# Side-chain changes in a nanobody designed against a DUF3791 domain-containing protein

The target was a DUF3791 domain-containing protein from Lentisphaerota, possibly a single domain of it.

Target sequence: MEKKTESEEKLLFTSFCIEEYKAQHGLTGEDVVKLFEKYGVTDYLMAGFDVLHTLGRKMILADIDKFIETRRRKK

Starting nanobody (VHH), numbered sequentially: QVQLVESGGALVQPGGSLRLSCAASGFIFGVSSLRWYRQAPGKEREWVAGMLVSLGLTSYEDSVKGRFTISRDDARNTVYLQMNSLKPEDTAVYYCNVYSDGDYWGQGTQVTVSS

Predicted starting complex, target first:
Amino acid sequence: MEKKTESEEKLLFTSFCIEEYKAQHGLTGEDVVKLFEKYGVTDYLMAGFDVLHTLGRKMILADIDKFIETRRRKK
Amino acid sequence: QVQLVESGGALVQPGGSLRLSCAASGFIFGVSSLRWYRQAPGKEREWVAGMLVSLGLTSYEDSVKGRFTISRDDARNTVYLQMNSLKPEDTAVYYCNVYSDGDYWGQGTQVTVSS
């Protein structure tokens, strides 16, 4: 048993998503962080941790792309 | 002004079935995920089921997998949780949760499974 907080688990998951998104899209970490902040992706990932962390990498990244796409069209 | 209202909670016998509904009042833009949580007396709230809307993907907590089904009716802005083969340990207040421009929670509906 380790005293890992819910916040720590969510932050680790968010970091994982950033790293995988970088690799998939050939972006820098700064670009990914700016993109995620622009569209509120980080907050979404933290709120949806329970569902998202149960999925495979490909599905998580596809969901992030769809999340961003939806918000980009609402400009 | 977005409000979620759960309904359908009841007293049922072990082995029974129940369908919970969660209706959105007010307008929700860009719904990204739909979730059900539950909280039994003296326990922490736990995730039960979820749906990633754009991908149509569902996911379930291990203890309910194969027994519970999350679904939605887009025309009615309503989320459902079909619960089959109910057990006493499923007794809890069930909460609907939606993510769009933020997190939205309902007030809960009581499910009691008792012989």

All structures and binding outcomes described here were computed, not measured.

## 1. p.Ser54Tyr

Binder Ser54, in CDR2, lay against target Lys66. With tyrosine there, the variant came out behind the starting design in the prediction. The ring kept Lys66 and reached target Thr70, but binder Ser32 lost its hydrogen bond to target Arg71. The added bulk may have shifted the binder's seating.

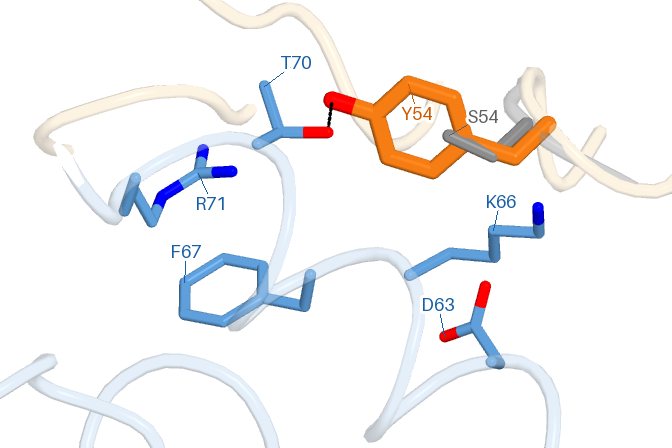
Close-up of p.Ser54Tyr, with the old side chain gray, the new one orange and target residues, including Lys66, Thr70 and Arg71, blue. Throughout, dashed lines are the polar contacts of just the one model drawn; the text goes by what most predictions agree on, which may be fewer bonds.

## 2. p.Ser32Thr

In CDR1, binder Ser32 rested on target Tyr44 and Phe67 and hydrogen-bonded to Arg71. Threonine was predicted to bind far worse, and no reliable pose emerged. Since the hydroxyl was retained, the extra methyl group may have been too much for the space beside the aromatic rings.

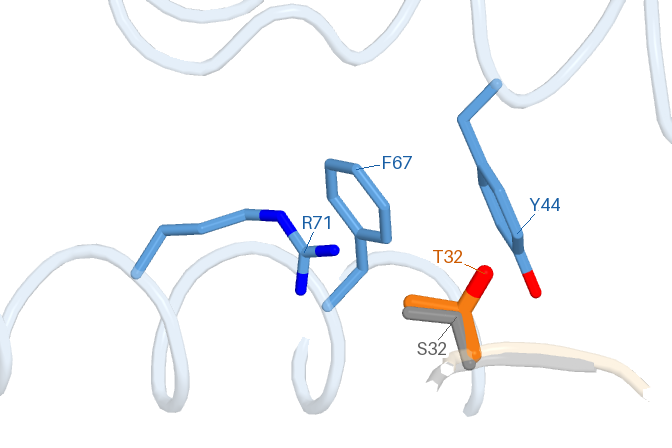
The p.Ser32Thr variant laid onto the earlier pose, with target Tyr44, Phe67 and Arg71.

## 3. p.Ser59Phe

Binder Ser59, in CDR2, made a hydrogen bond to target Thr54. Phenylalanine was predicted to impair binding severely, leaving the binder's placement uncertain. The ring could not replace that bond and was probably too large for the site.

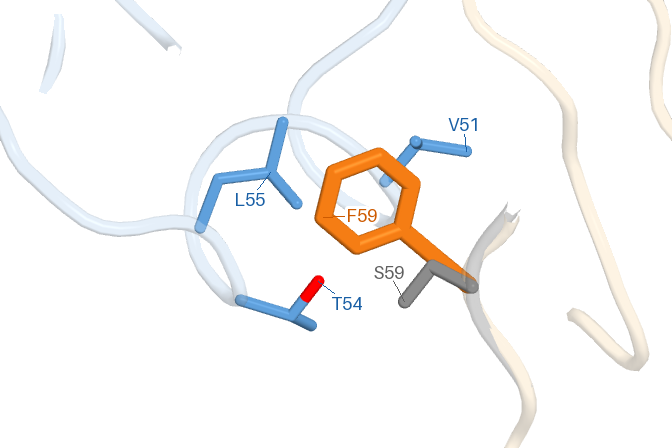
The p.Ser59Phe variant superimposed on the earlier pose, with target Val51, Thr54 and Leu55.

## 4. p.Leu52Ile

The binder's Leu52, in CDR2, nestled among the target's Val51, Leu52, Leu55 and Asp63. Its isomer isoleucine gave a much poorer predicted binder, without a dependable pose. Isoleucine is similarly hydrophobic but branches nearer the backbone, so this largely nonpolar patch seemed sensitive to shape.

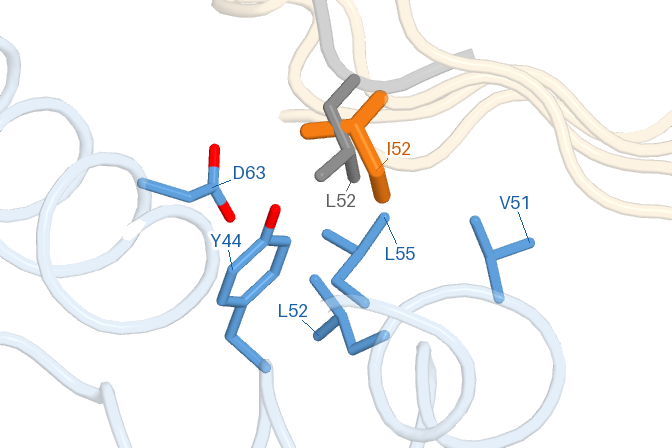
Close-up of p.Leu52Ile beside target Val51, Leu52, Leu55 and Asp63.

## 5. p.Leu57His + p.Asp103Glu

Binder Leu57, in CDR2, touched target Met59, while Asp103, in CDR3, only grazed target Ala47. The pair came out ahead in the prediction and became the best design so far. His57 contacted both Met59 and Leu55 of the target, Glu103 remained marginal, and binder Ser59 lost its bond to target Thr54. Broader packing by the ring may have helped, but neither change was tested alone.

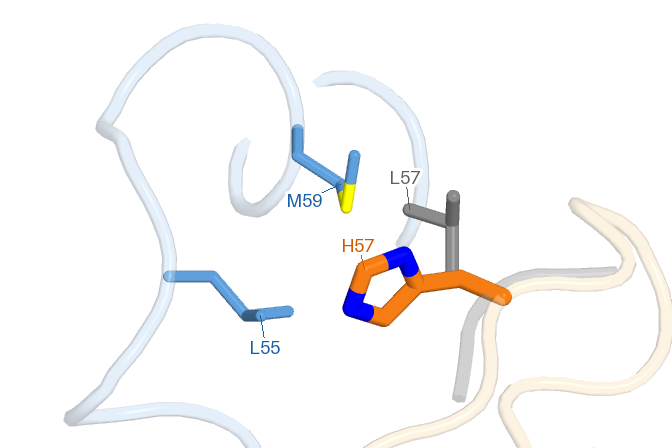
Close-up of p.Leu57His with target Leu55 and Met59.

## 6. p.Asp101Ala

Binder Asp101, in CDR3, made only glancing contact with target Arg71. The alanine variant was expected to be a far weaker binder than the best design so far and could not be placed with confidence. So faint a contact did not explain the loss. The carboxylate may have supplied longer-range attraction to Arg71 or supported the loop's shape.

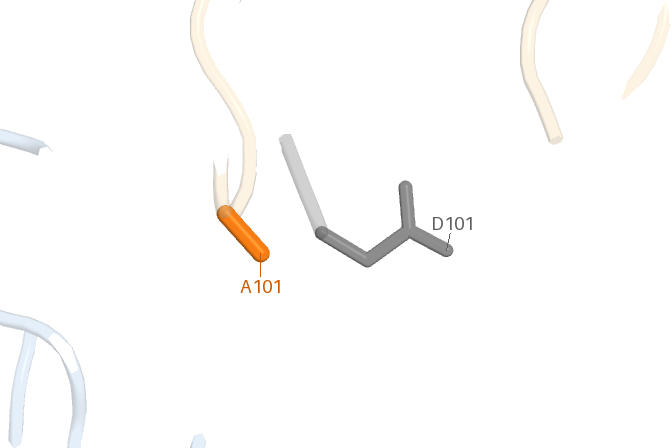
The p.Asp101Ala variant laid onto the earlier pose, with no target residue near enough to be drawn.

## 7. p.Ser33Gln

Binder Ser33, in CDR1, scarcely reached target Tyr44. Glutamine was predicted to improve binding and was carried forward. It hydrogen-bonded to target Tyr44 and the Gly48 backbone, and packed against Tyr44 and Val51. Elsewhere, binder Tyr37 gained packing with target Asp50, binder Leu55 met target Lys66, and binder Asp101 formed a salt bridge with target Arg71. The longer side chain apparently bridged a gap, bringing its amide to polar partners that serine could not reach.

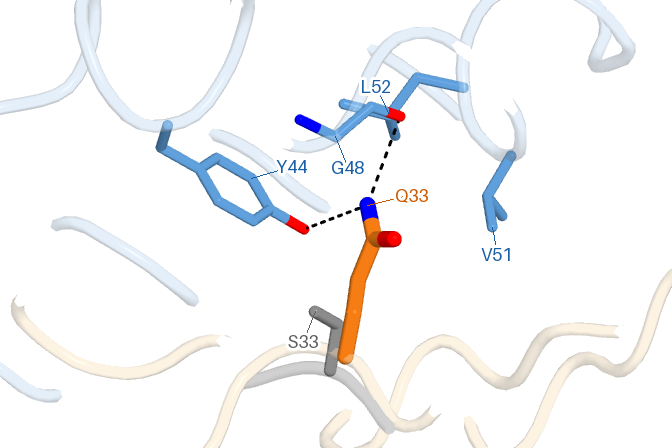
Close-up of p.Ser33Gln among target Tyr44, Gly48, Val51 and Leu52.

## 8. p.Gly50Tyr

Binder Gly50, in CDR2, lay just within reach of target Val51. Tyrosine put the variant far behind the best design so far in the prediction. It contacted Val51 and hydrogen-bonded to target Thr54, but binder Gln33, Arg35 and Leu52 all lost their packing against Val51. The space left by glycine probably allowed those neighbors to close around the valine.

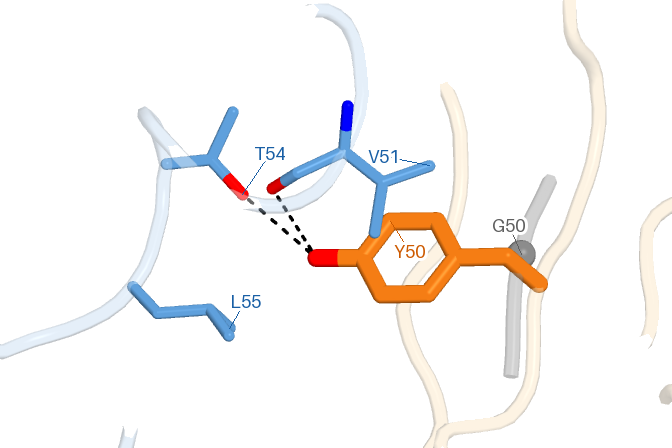
Close-up of p.Gly50Tyr with target Val51, Thr54 and Leu55.

## 9. p.Ser32Gly + p.Ser59Asp

Binder Ser32 still contacted target Tyr44, Phe67 and Arg71, whereas binder Ser59 now only brushed target Val51, Thr54 and Leu55. Together, the changes were predicted to impair binding greatly, and no convincing pose was found. Glycine removed a packing side chain and aspartate put a charge beside a mostly nonpolar surface. Either or both could have been responsible.

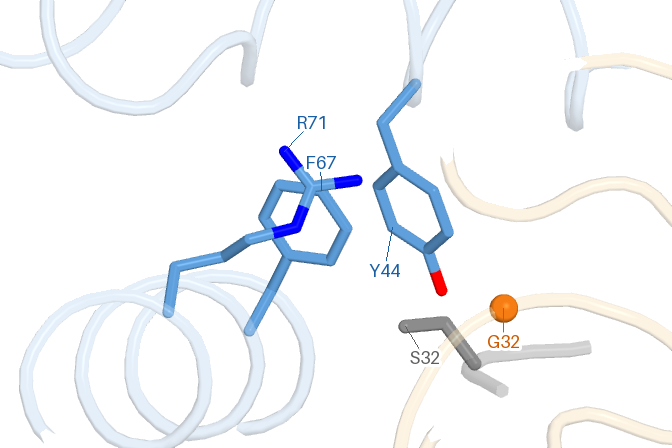
Close-up of p.Ser32Gly with target Tyr44, Phe67 and Arg71.

## 10. p.Ser32His + p.Gln33Pro

Binder Ser32 sat against target Tyr44, Phe67 and Arg71, and neighboring Gln33 engaged target Tyr44, Gly48 and Val51. The double variant was a much poorer predicted binder, with no well-defined pose. Histidine may have crowded position 32, while proline removed the glutamine amide and could have distorted CDR1. Their effects could not be separated.

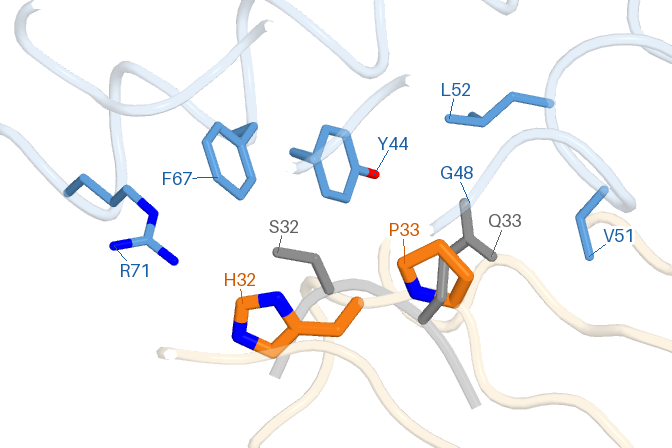
Close-up of p.Ser32His + p.Gln33Pro near target Tyr44, Gly48, Val51, Phe67 and Arg71.

## 11. p.Tyr99Leu

In CDR3, binder Tyr99 lay across target Tyr44, Ala47 and Phe67. The leucine variant was expected to be a stronger binder and became the best design so far. Leu99 kept Tyr44 and Ala47 but gave up Phe67. Binder Ser59 regained its bond to target Thr54, while binder Ser32 and the Ser100 backbone lost theirs to target Arg71, and binder Glu103 no longer packed against Ala47. These contacts did not readily explain the gain, though a compact nonpolar side chain may have seated more comfortably.

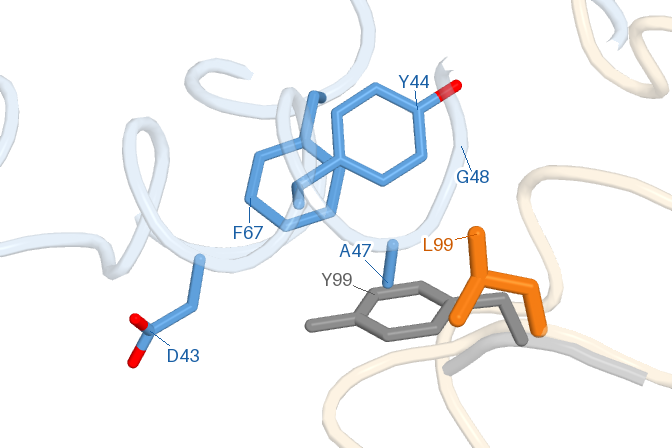
Close-up of p.Tyr99Leu with target Tyr44, Ala47 and Phe67.

## 12. p.Leu99His

The newly introduced binder Leu99 rested on target Tyr44 and Ala47. Histidine was predicted to bind worse, so leucine stayed. His99 touched only Tyr44, suggesting that a flat, polar ring suited the methyl group of Ala47 less well than leucine did.

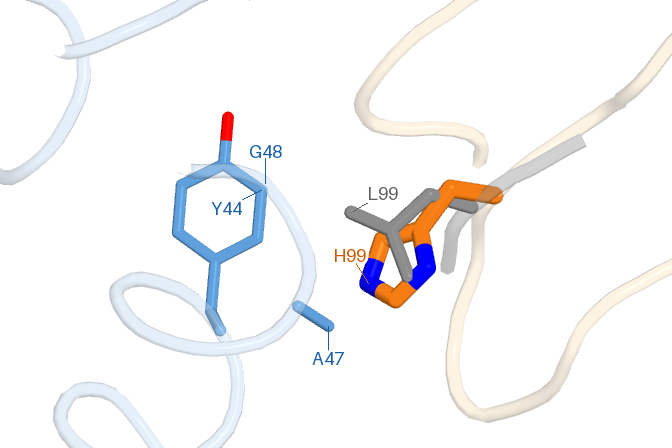
Close-up of p.Leu99His beside target Tyr44, Ala47 and Gly48.

## 13. p.Phe29Asp

Binder Phe29, in CDR1, leaned on target Thr70 and Lys74. Aspartate left predicted binding about the same and was not retained. Both Asp29 and binder Asp101 formed salt bridges with Lys74. Charge pairing may have roughly offset the lost aromatic packing.

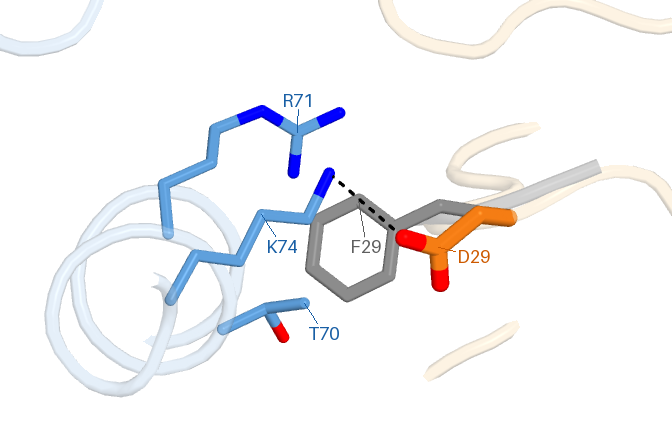
Close-up of p.Phe29Asp with target Thr70, Arg71 and Lys74.

## 14. p.Gly50Met

Binder Gly50 still made minimal contact with target Val51. With methionine, the variant came out behind in the prediction. Met50 packed against Val51, but binder Gln33 and Arg35 ceased to do so, and Gln33 lost its bond to the target's Gly48 backbone. Like tyrosine, this flexible side chain appeared to displace more useful contacts than it made.

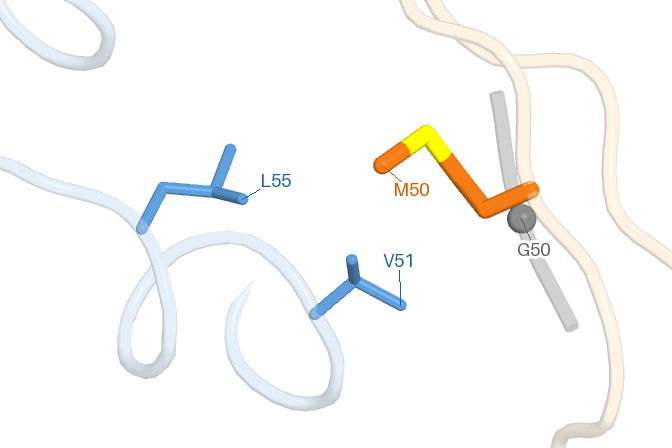
Close-up of p.Gly50Met with target Val51 and Leu55.

## 15. p.His57Val

In the best design so far, binder His57 touched target Met59. Valine made little difference to predicted binding, and histidine was kept. Val57 contacted target Leu55 and Met59. Binder Leu52 exchanged target Met59 for target Leu52, and binder Leu55 lost target Lys66. The site evidently did not require a ring.

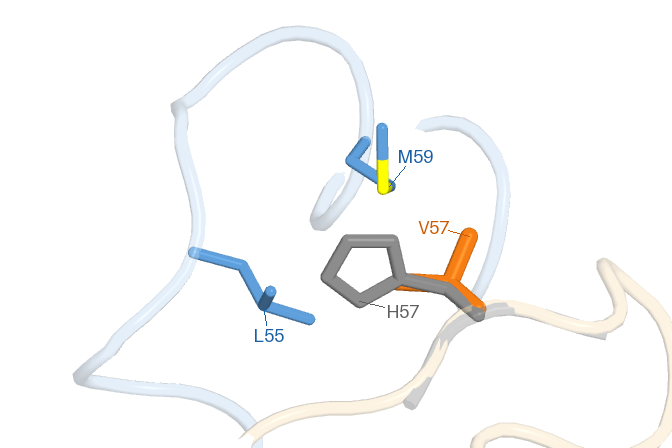
Close-up of p.His57Val beside target Leu55 and Met59.

## 16. p.Ser54Thr

Binder Ser54 continued to lie against target Lys66. Threonine came out about level in the prediction and was not adopted. It kept the same contact, so the position seemed to have room for an extra methyl group, unlike position 32.

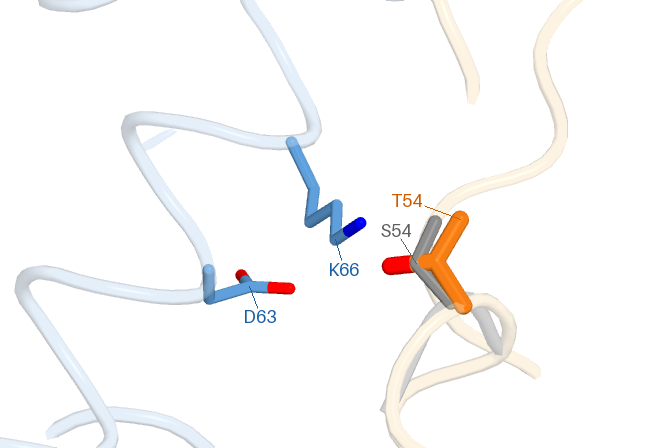
Close-up of p.Ser54Thr with target Asp63 and Lys66.

## The best design and what the predictions favored

The best design overall carried p.Ser33Gln + p.Leu57His + p.Tyr99Leu + p.Asp103Glu. It was predicted to bind far better than the starting nanobody, with a confidently modelled interface.

Final sequence: QVQLVESGGALVQPGGSLRLSCAASGFIFGVSQLRWYRQAPGKEREWVAGMLVSLGHTSYEDSVKGRFTISRDDARNTVYLQMNSLKPEDTAVYYCNVLSDGEYWGQGTQVTVSS

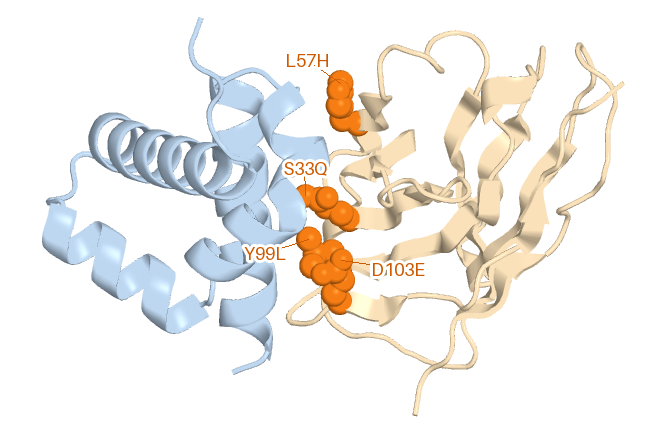
The whole final complex, with the target pale blue, the binder pale orange and side chains that differ from the start as orange spheres.

On this mostly helical target surface, the predictions favored a close fit around Tyr44, Ala47 and Val51. In the binder, that meant a long, neutral hydrogen-bonding side chain at 33 (glutamine), a compact nonpolar one at 99 (leucine), and leucine rather than isoleucine at 52. Glycine at 50 apparently left room for its neighbors to reach target Val51. Serine was preferred at binder positions 32 and 59, although Ser32's bond to target Arg71 proved dispensable. Binder Asp101, which paired with Arg71, was favored over alanine.

Binder Arg35, Tyr37 and Trp47 covered the target stretch from Ala47 to Thr54, binder Leu55 met target Ala62, Asp63 and Lys66, and the binder's Gly30 backbone bonded to target Arg71. None of these positions was varied. Others allowed some choice: phenylalanine or aspartate at binder position 29, serine or threonine at 54, and histidine or valine at 57.

The predictions disfavored branching near the backbone at binder positions 32 and 52, histidine in place of leucine at 99, and bulky side chains at 50, 54 and 59, even when that bulk made new contacts of its own.